# Side-chain replacements in a minibinder for a protein tyrosine phosphatase

The target is a protein tyrosine phosphatase.

Target sequence: MTQTADPSAPVASTAVAPRIDPAPRTDERAPGLAAVTPVRHDVRMQQDADAPFRVSFVCSGNICRSPMAGIVFAQIAADAGLSDRFQVESAGTGDWHVGEPADERTIAALAARGYDGSRHRARQFDPDRFPDLDLVVALDRSHERVLRSWAPTMDDAAKVTLLLRYDDAWPQQTDVPDPYYADRHEFDRVLSTVERACRALFRQLEPAVRQGAP

Starting binder: DDDDDEDERRLRELWRELREKYEEARRNGMSPRSENRILVFFLAQNGNLSRGIIRRLIELFERWYDEQR

Predicted starting complex, target first:
């Protein structure tokens, strides 16, 4: 059910005709959906200054570090009144956790600081998504290397950056440690590092993002 | 004082690079609505900038942009 339809297919308005099986949902307010059809094979629409800035945070399994970063960054933007100026997601370079929630220790660490990680579901980063993203934030240098090698073009590769590049407290540190095999103290330390770096990244972007604000 | 000179040199370099990216984008037919996205992405590419440099860079960009109108 994912986006498997061939972009060239005549998918326009092939709204699923009401089936006979259920009593037809005759409140076909659904017809309004046709007005919202995303342009499937024509996707040049993300150049608008009013469109959200699209950020993906990427680690290996998308159950520990990158969900922390995505959830924290989205909350920082929301606290600043700028949630509608960002579209934030996270993903992993690997696929072994796809569909799983975040690690329970990730959820617990987030919850202890007032974040909600319970709705997260792991996904693998899809390199075909590079044109749909503005910034791809790697949690460590191994993620950065993989993402740059996956990028279809040099312009897409240029979207890849390191989260800790923005952390001015420890400018020599490049990697957010992987807490997966560690105890819960390490999850707390990693979350602190992620918070500090996400706040720095947000502060870096915020003045420019506000330029377009009403 | 040497730090101030370094900041000024850094600001001039950043401003030159930003202006060149904007001019290139306009030559390639980028819409005016994409201009803020160029600025946001430029800041992301040059992470670890001081807030003073960022503020001054945006002020330079705004003045230059207004003069192009």
């Amino acid at each position: 059910m994912t986006q498997t339809a061939d972009p060239s297919a005549p998918v326009a308005s092939t709204a699923v005709a009401p089936r006979i099986d259920p009593a037809p949902r005759t409140d076909e307010r659904a017809p309004g959906l046709a007005a919202v059809t995303p342009v499937r094979h024509d996707v040049r629409m993300q150049q608008d200054a009013d469109a959200p800035f699209r950020v993906s945070f990427v680690c290996s399994g998308n159950i520990c570090r990158s969900p922390m970063a995505g959830i924290v960054f989205a909350q920082i933007a929301a606290d600043a009144g700028l949630s509608d100026r960002f579209q934030v997601e996270s993903a992993g370079t690997g696929d072994w956790h796809v569909g799983e929630p975040a690690d329970e220790r990730t959820i617990a660490a987030l919850a202890a600081r007032g974040y909600d990680g319970s709705r997260h579901r792991a996904r693998q980063f899809d390199p075909d998504r590079f044109p749909d993203l503005d910034l791809v934030v790697a949690l460590d240098r191994s993620h950065e290397r993989v993402l740059r090698s996956w990028a279809p073009t040099m312009d897409d590769a240029a979207k890849v950056t390191l989260l800790l590049r923005y952390d001015d407290a420890w400018p020599q540190q490049t990697d957010v440690p992987d807490p997966y095999y560690a105890d819960r103290h390490e999850f707390d330390r990693v979350l602190s590092t992620v918070e500090r770096a996400c706040r720095a990244l947000f502060r870096q972007l915020e003045p420019a993002v506000r330029q377009g604000a009403p | 004082d040497d730090d101030d000179d370094e900041d000024e040199r850094r600001l001039r370099e950043l401003w030159r690079e930003l202006r060149e990216k904007y001019e290139e984008a306009r030559r390639n037919g980028m819409s005016p609505r994409s201009e803020n996205r160029i600025l946001v992405f430029f800041l992301a590419q040059n992470g670890n900038l001081s807030r003073g440099i960022i503020r001054r860079l945006i002020e330079l960009f705004e003045r230059w942009y207004d003069e192009q109108r």

Every structure and binding outcome described here is computed, not measured.

## 1. Positions 33, 39, 48 and 54

The starting binder is the template, the design to beat. The first mutant changes arginine 33 to lysine, leucine 39 to isoleucine, asparagine 48 to histidine and isoleucine 54 to glycine. On the target, Arg33 contacts Ala49, Leu39 rests on Ala208, Asn48 grazes the Arg165 region, and Ile54 covers Gln204 and Pro207.

The binder is now predicted to bind far less readily, with no reliable placement, so the template stays. Glycine may cost both packing and helix stability, but no single replacement can be blamed.

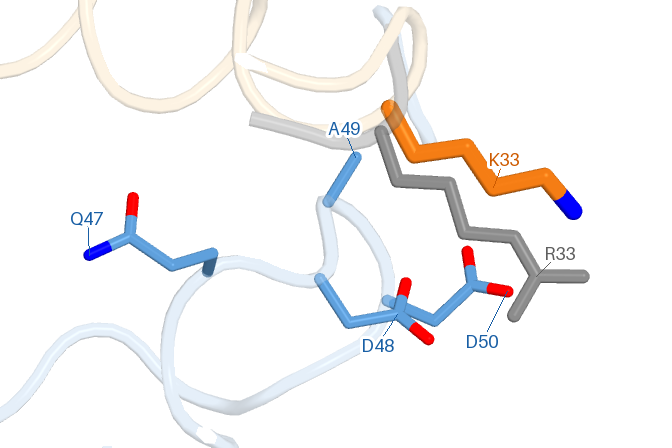
Arginine 33 to lysine, overlaid on the earlier pose near target Asp48 and Ala49, with the old side chain gray, the new one orange and target residues blue. Here and below, any dashes link polar atoms that lie close in one sampled model; the text follows the consensus of the predictions, so the two can differ.

## 2. Position 47

Glycine 47 to methionine adds a side chain to a binder loop that skims target Arg165, Tyr166 and Gln204.

Predicted recognition is poorer, and glycine stays. Met47 does pack against target Arg165 and Tyr166, but the loop may need glycine's backbone freedom more than extra contact.

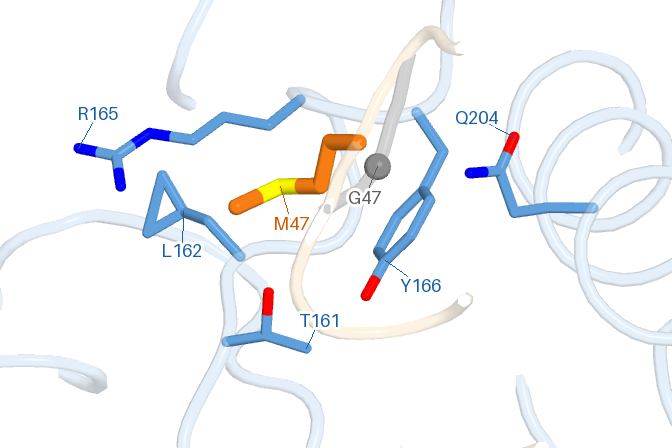
Glycine 47 to methionine, near target Arg165, Tyr166 and Gln204.

## 3. Position 44

Alanine 44 to glycine removes a methyl group from helix 2. Ala44 touches target Leu135, and its backbone hydrogen-bonds to target Tyr166.

Predicted affinity is far below the template's, so alanine stays. The hydrogen bond survives, but both this residue and binder Phe41 lose Leu135, and binder Arg37 stops packing against target Asp134. The methyl probably fills a small space and steadies the helix.

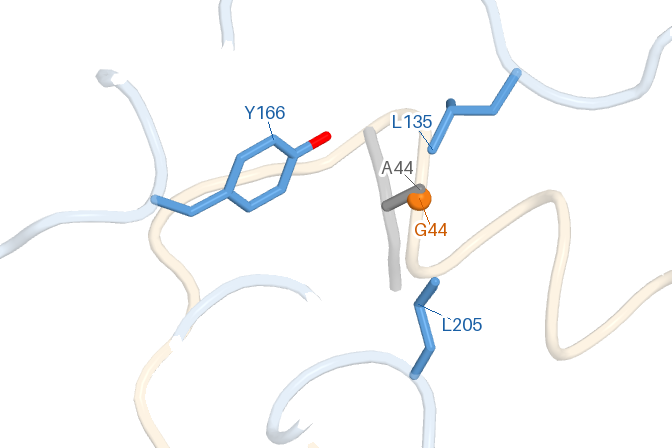
Alanine 44 to glycine, with target Leu135, Tyr166 and Leu205.

## 4. Position 52

Glycine 52 to asparagine alters a helix 3 residue with no lasting target contact.

The mutant is expected to bind much as before, and the template is retained. Asn52 makes no consistent contact either, which probably explains the indifference.

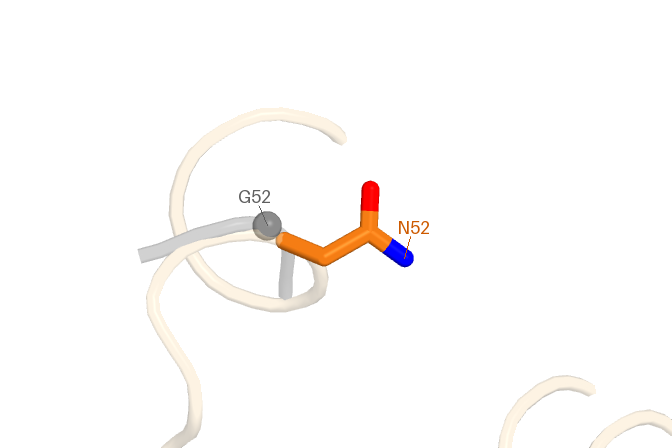
Glycine 52 to asparagine, with no target residue near enough to draw.

## 5. Position 43

Leucine 43 to arginine puts a charge in helix 2, where the leucine's backbone hydrogen-bonds to target Gln204.

Modelled recognition is far poorer, without a dependable pose, and leucine stays. Arginine has the same backbone, so the likely problem is fitting a long, charged side chain into a nonpolar position.

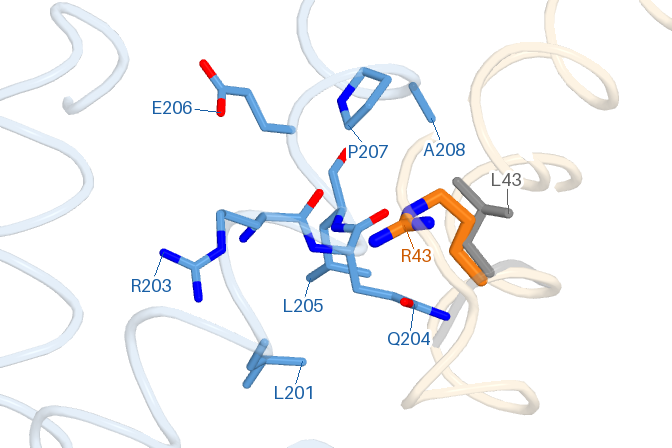
Leucine 43 to arginine, overlaid on the earlier pose near target Gln204, Leu205 and Ala208.

## 6. Position 49

Leucine 49 to glycine strips a loop residue that packs against target Gln204 and hydrogen-bonds to it through the backbone.

Computed affinity falls far below the template's, and no trustworthy complex emerges. Leucine stays, and its bulk may be what holds the loop in shape against Gln204.

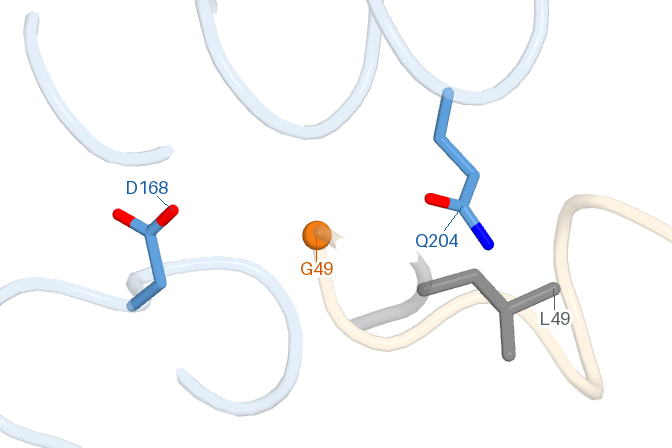
Leucine 49 to glycine, overlaid on the earlier pose beside target Asp168 and Gln204.

## 7. Position 46

Asparagine 46 to glutamine lengthens a helix 2 side chain by one carbon. The Asn46 backbone hydrogen-bonds to target Gln204.

The binder is now predicted to bind more readily and becomes the template. Gln46 only brushes target Arg165 and Gln204, so contacts do not explain the gain. Glutamine's greater preference for helices may contribute.

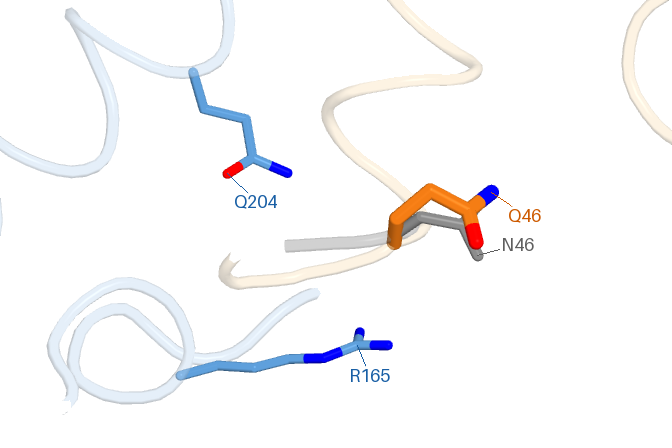
Asparagine 46 to glutamine, beside target Arg165 and Gln204.

## 8. Position 51

Arginine 51 to methionine removes a positive charge from helix 3, where it lies against the equally positive target Arg203.

Predicted recognition is about the same, so the template stands. The pose shifts, and Met51 hardly reaches target Arg203 and Pro207. Lost packing may offset the relief from repulsion.

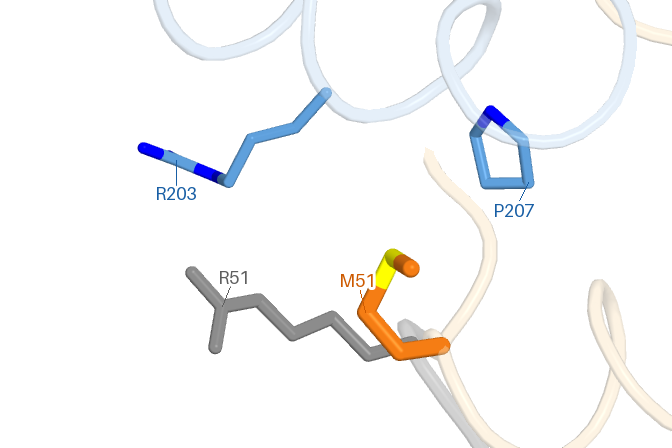
Arginine 51 to methionine, near target Arg203 and Pro207.

## 9. Position 35

Glutamate 35 to alanine trims a helix 2 residue that makes no regular contact with the target.

Modelled affinity is higher, and this mutant becomes the template. The binder settles differently, though Ala35 gains no contact. The benefit is presumably indirect, perhaps through a steadier helix.

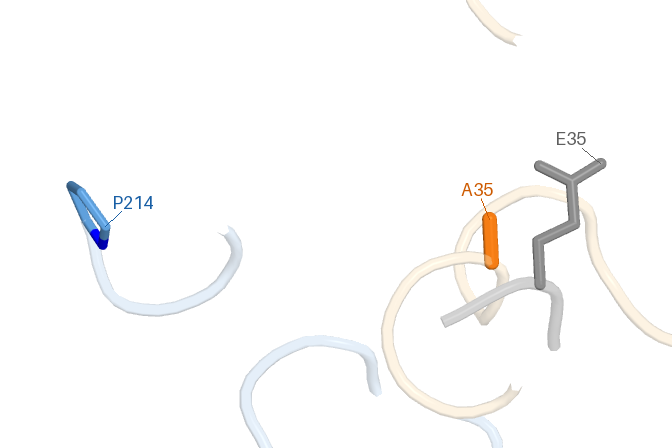
Glutamate 35 to alanine, with target Pro214.

## 10. Position 41

Phenylalanine 41 to tyrosine adds a hydroxyl to a helix 2 ring nestled among target Phe53, Leu135, Ala158 and Lys159.

The mutant is expected to bind less readily, and phenylalanine stays. In a shifted pose, Tyr41 keeps only Lys159. This largely nonpolar patch probably accommodates a hydroxyl poorly.

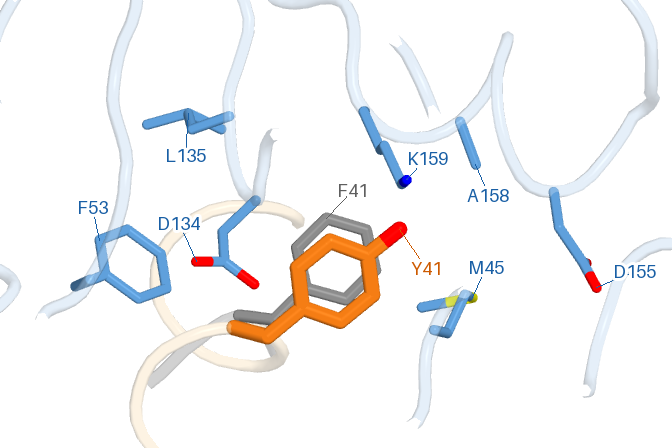
Phenylalanine 41 to tyrosine, among target Phe53, Leu135, Ala158 and Lys159.

## 11. Positions 40, 48, 55 and 58

This mutant combines valine 40 to isoleucine, asparagine 48 to alanine, arginine 55 to histidine and isoleucine 58 to valine. On the target, Val40 sits against Phe53, Leu205, Ala208 and Val209, Asn48 against Tyr166, and Ile58 against Pro207, Ala208 and Gln211. Arg55 has no persistent partner.

Predicted recognition is better, and all four enter the template. The pose moves, with positions 40 and 58 keeping their partners. Ala48 adds a backbone-to-backbone hydrogen bond with target Arg165, and His55 reaches target Pro207. Either could help, but their effects are not separated.

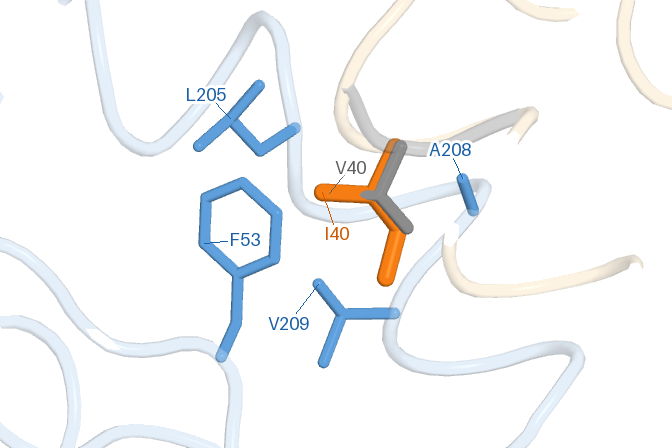
Valine 40 to isoleucine, against target Phe53, Leu205, Ala208 and Val209.

## 12. Positions 33, 34, 54 and 58

The replacements are arginine 33 to histidine, serine 34 to aspartate, isoleucine 54 to valine and valine 58 to isoleucine. Loop residues Arg33 and Ser34 lightly touch target Ala49, and Ser34 also grazes target Asp48. Ile54 and Val58 flank target Pro207.

Computed affinity is lower than the template's, and none is kept. Asp34 brings a negative charge near target Asp48, while the shorter Val54 nearly loses target Gln204 and Pro207. Both are plausible costs. His33 makes little contact, and Ile58 keeps the same partners.

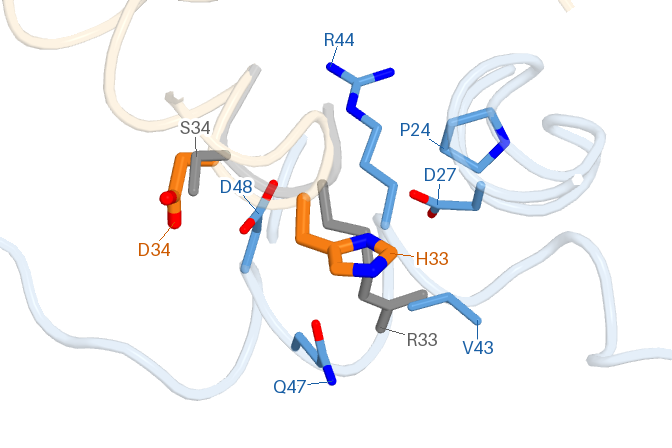
Arginine 33 to histidine and serine 34 to aspartate, with the old binder overlaid on the new pose near target Gln47 and Asp48.

## 13. Positions 39, 40, 44 and 48

Here the replacements are leucine 39 to tryptophan, isoleucine 40 to lysine, alanine 44 to valine and alanine 48 to aspartate. The old residues rest on target Ala208, the Phe53 and Leu205 patch, Leu135 and Tyr166, respectively.

The binder is predicted to bind far less readily and finds no convincing pose, so the template stays. Burying lysine among nonpolar residues is a likely cost, as is crowding at positions 39 and 44, though none is tested alone.

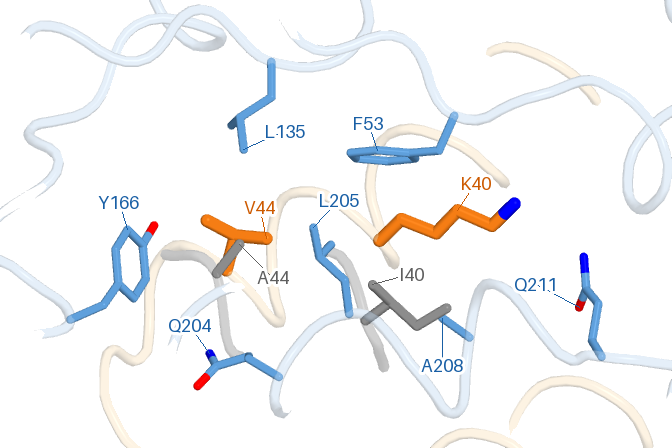
Alanine 44 to valine and isoleucine 40 to lysine, near target Phe53, Leu135, Tyr166 and Leu205.

## 14. Position 40

Isoleucine 40 to valine restores the original residue against target Phe53, Leu205, Ala208 and Val209.

Modelled recognition is intact, and the template keeps isoleucine. Valine reaches the same four partners, suggesting that the gain in mutant 11 came mainly from its other replacements.

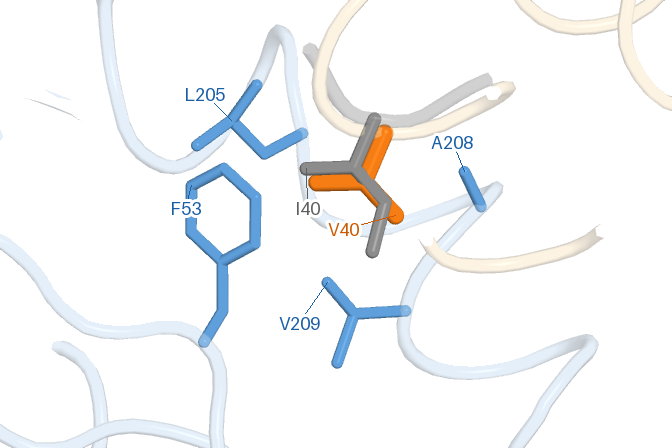
Isoleucine 40 to valine, against target Phe53, Leu205, Ala208 and Val209.

## 15. Positions 33, 47, 48 and 51

This mutant carries arginine 33 to glutamine, glycine 47 to glutamate, alanine 48 to glutamate and arginine 51 to lysine. On the target, Arg33 grazes Ala49, the Gly47 and Ala48 backbones hydrogen-bond to Gln204 and Arg165 respectively, and Arg51 lies near Arg203.

Predicted affinity is far lower, leaving the template unchanged. Positions 33 and 47 keep their contacts in a shifted pose, while Lys51 has none. Glu48 presses against the negative target Asp168, and both it and binder Gln45 lose their backbone bonds to Arg165. Repulsion may be displacing the loop, although the other replacements could contribute.

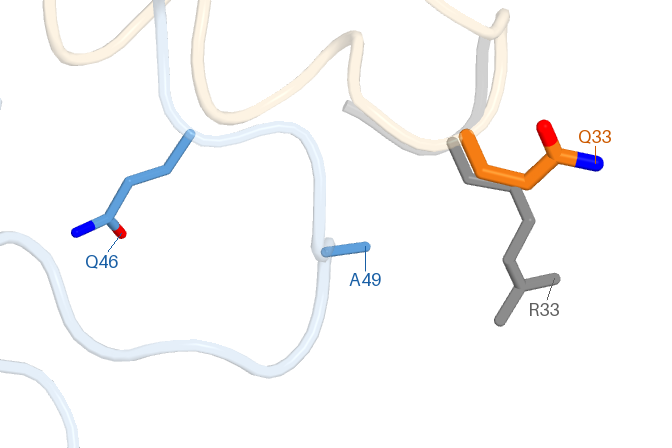
Arginine 33 to glutamine, near target Gln46 and Ala49.

## 16. Positions 28, 38, 51 and 69

The replacements are asparagine 28 to arginine, isoleucine 38 to phenylalanine, arginine 51 to glutamine and arginine 69 to glutamine. Of the old residues, only Arg51 engages the target, sitting near the like charge of Arg203.

The binder is now expected to bind more readily, and all four join the template. In an adjusted pose, Arg28 in helix 1 forms a salt bridge with target Asp155. Gln51 packs against target Arg203 and hydrogen-bonds to its backbone, while Phe38 and Gln69 make no lasting contact. The new polar pairings may explain the gain, since removing the charge with methionine made little difference earlier, but neither is isolated.

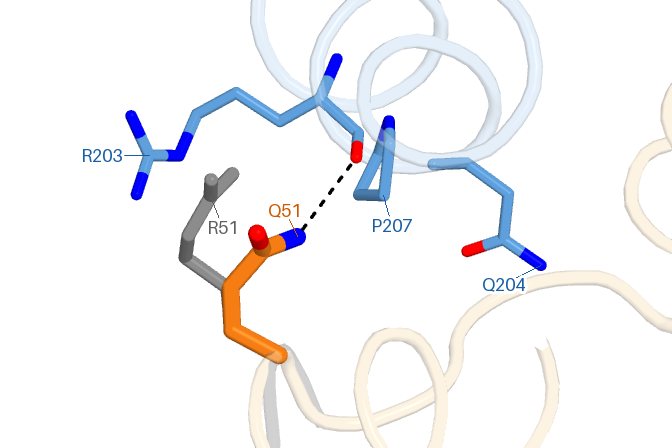
Arginine 51 to glutamine, with the old binder overlaid on the new pose near target Arg203, Gln204 and Pro207.

## 17. Position 19

Arginine 19 to tyrosine changes a helix 1 residue with no stable target contact.

Predicted recognition is far poorer, with no credible pose, and arginine stays. Interface contacts do not explain this, and an effect on the binder's own fold is only a possibility.

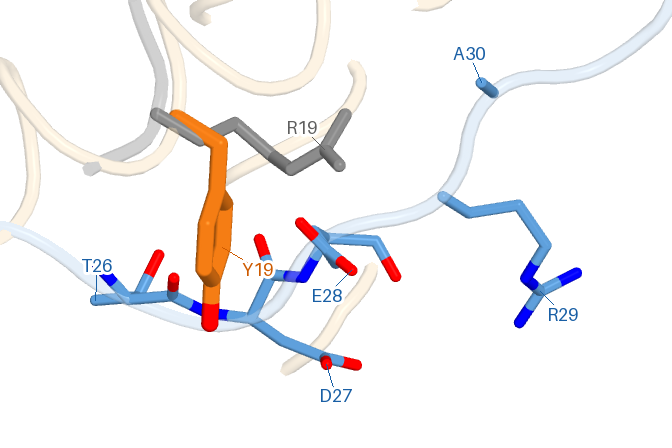
Arginine 19 to tyrosine, overlaid on the earlier pose near target Asp27, Glu28 and Arg29.

## What the predictions favor

The best design is mutant 16, which also carries the replacements from mutants 7, 9 and 11. It is predicted to bind far better than the starting binder, with a confidently modelled interface.

Final binder: DDDDDEDERRLRELWRELREKYEEARRRGMSPRSANRFLIFFLAQQGALSQGIIHRLVELFERWYDEQQ

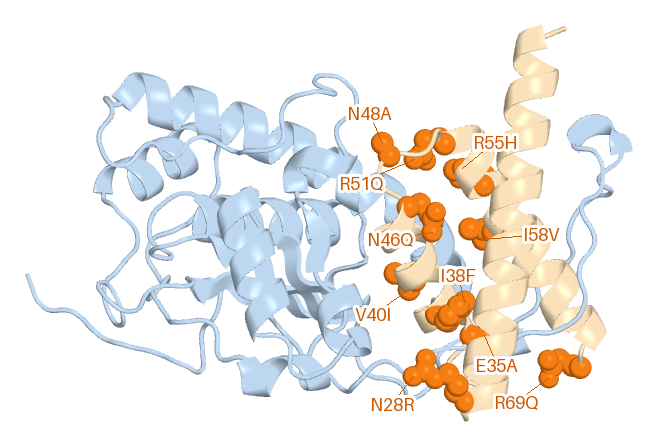
The final complex, with the target pale blue, the binder pale orange and side chains that differ from the start as orange spheres.

The predictions favor a nonpolar face on binder helix 2: valine or isoleucine at 40 against target Phe53 and Leu205, phenylalanine at 41, leucine at 43, and alanine at 44 against target Leu135. From position 43 through the following loop, the binder's backbone hydrogen-bonds to target Arg165, Tyr166 and Gln204. That loop does best with Gly47, Ala48 and Leu49, though Ala48 is tested only in combination.

In helix 3, Ile54, His55 and Val58 cover target Pro207, while Phe61, Glu62 and Tyr65, never varied, meet target Met45. Polar support comes from binder Arg28, Arg37 and Gln51, paired with target Asp155, Asp134 and Arg203 respectively.

Single replacements argue against glycine at binder positions 44 and 49, arginine at 43, methionine at 47, and tyrosine at 19 or 41. Combined mutants suggest, less firmly, avoiding lysine at 40, shorter side chains at 54, and acidic residues facing target Asp48 or Asp168.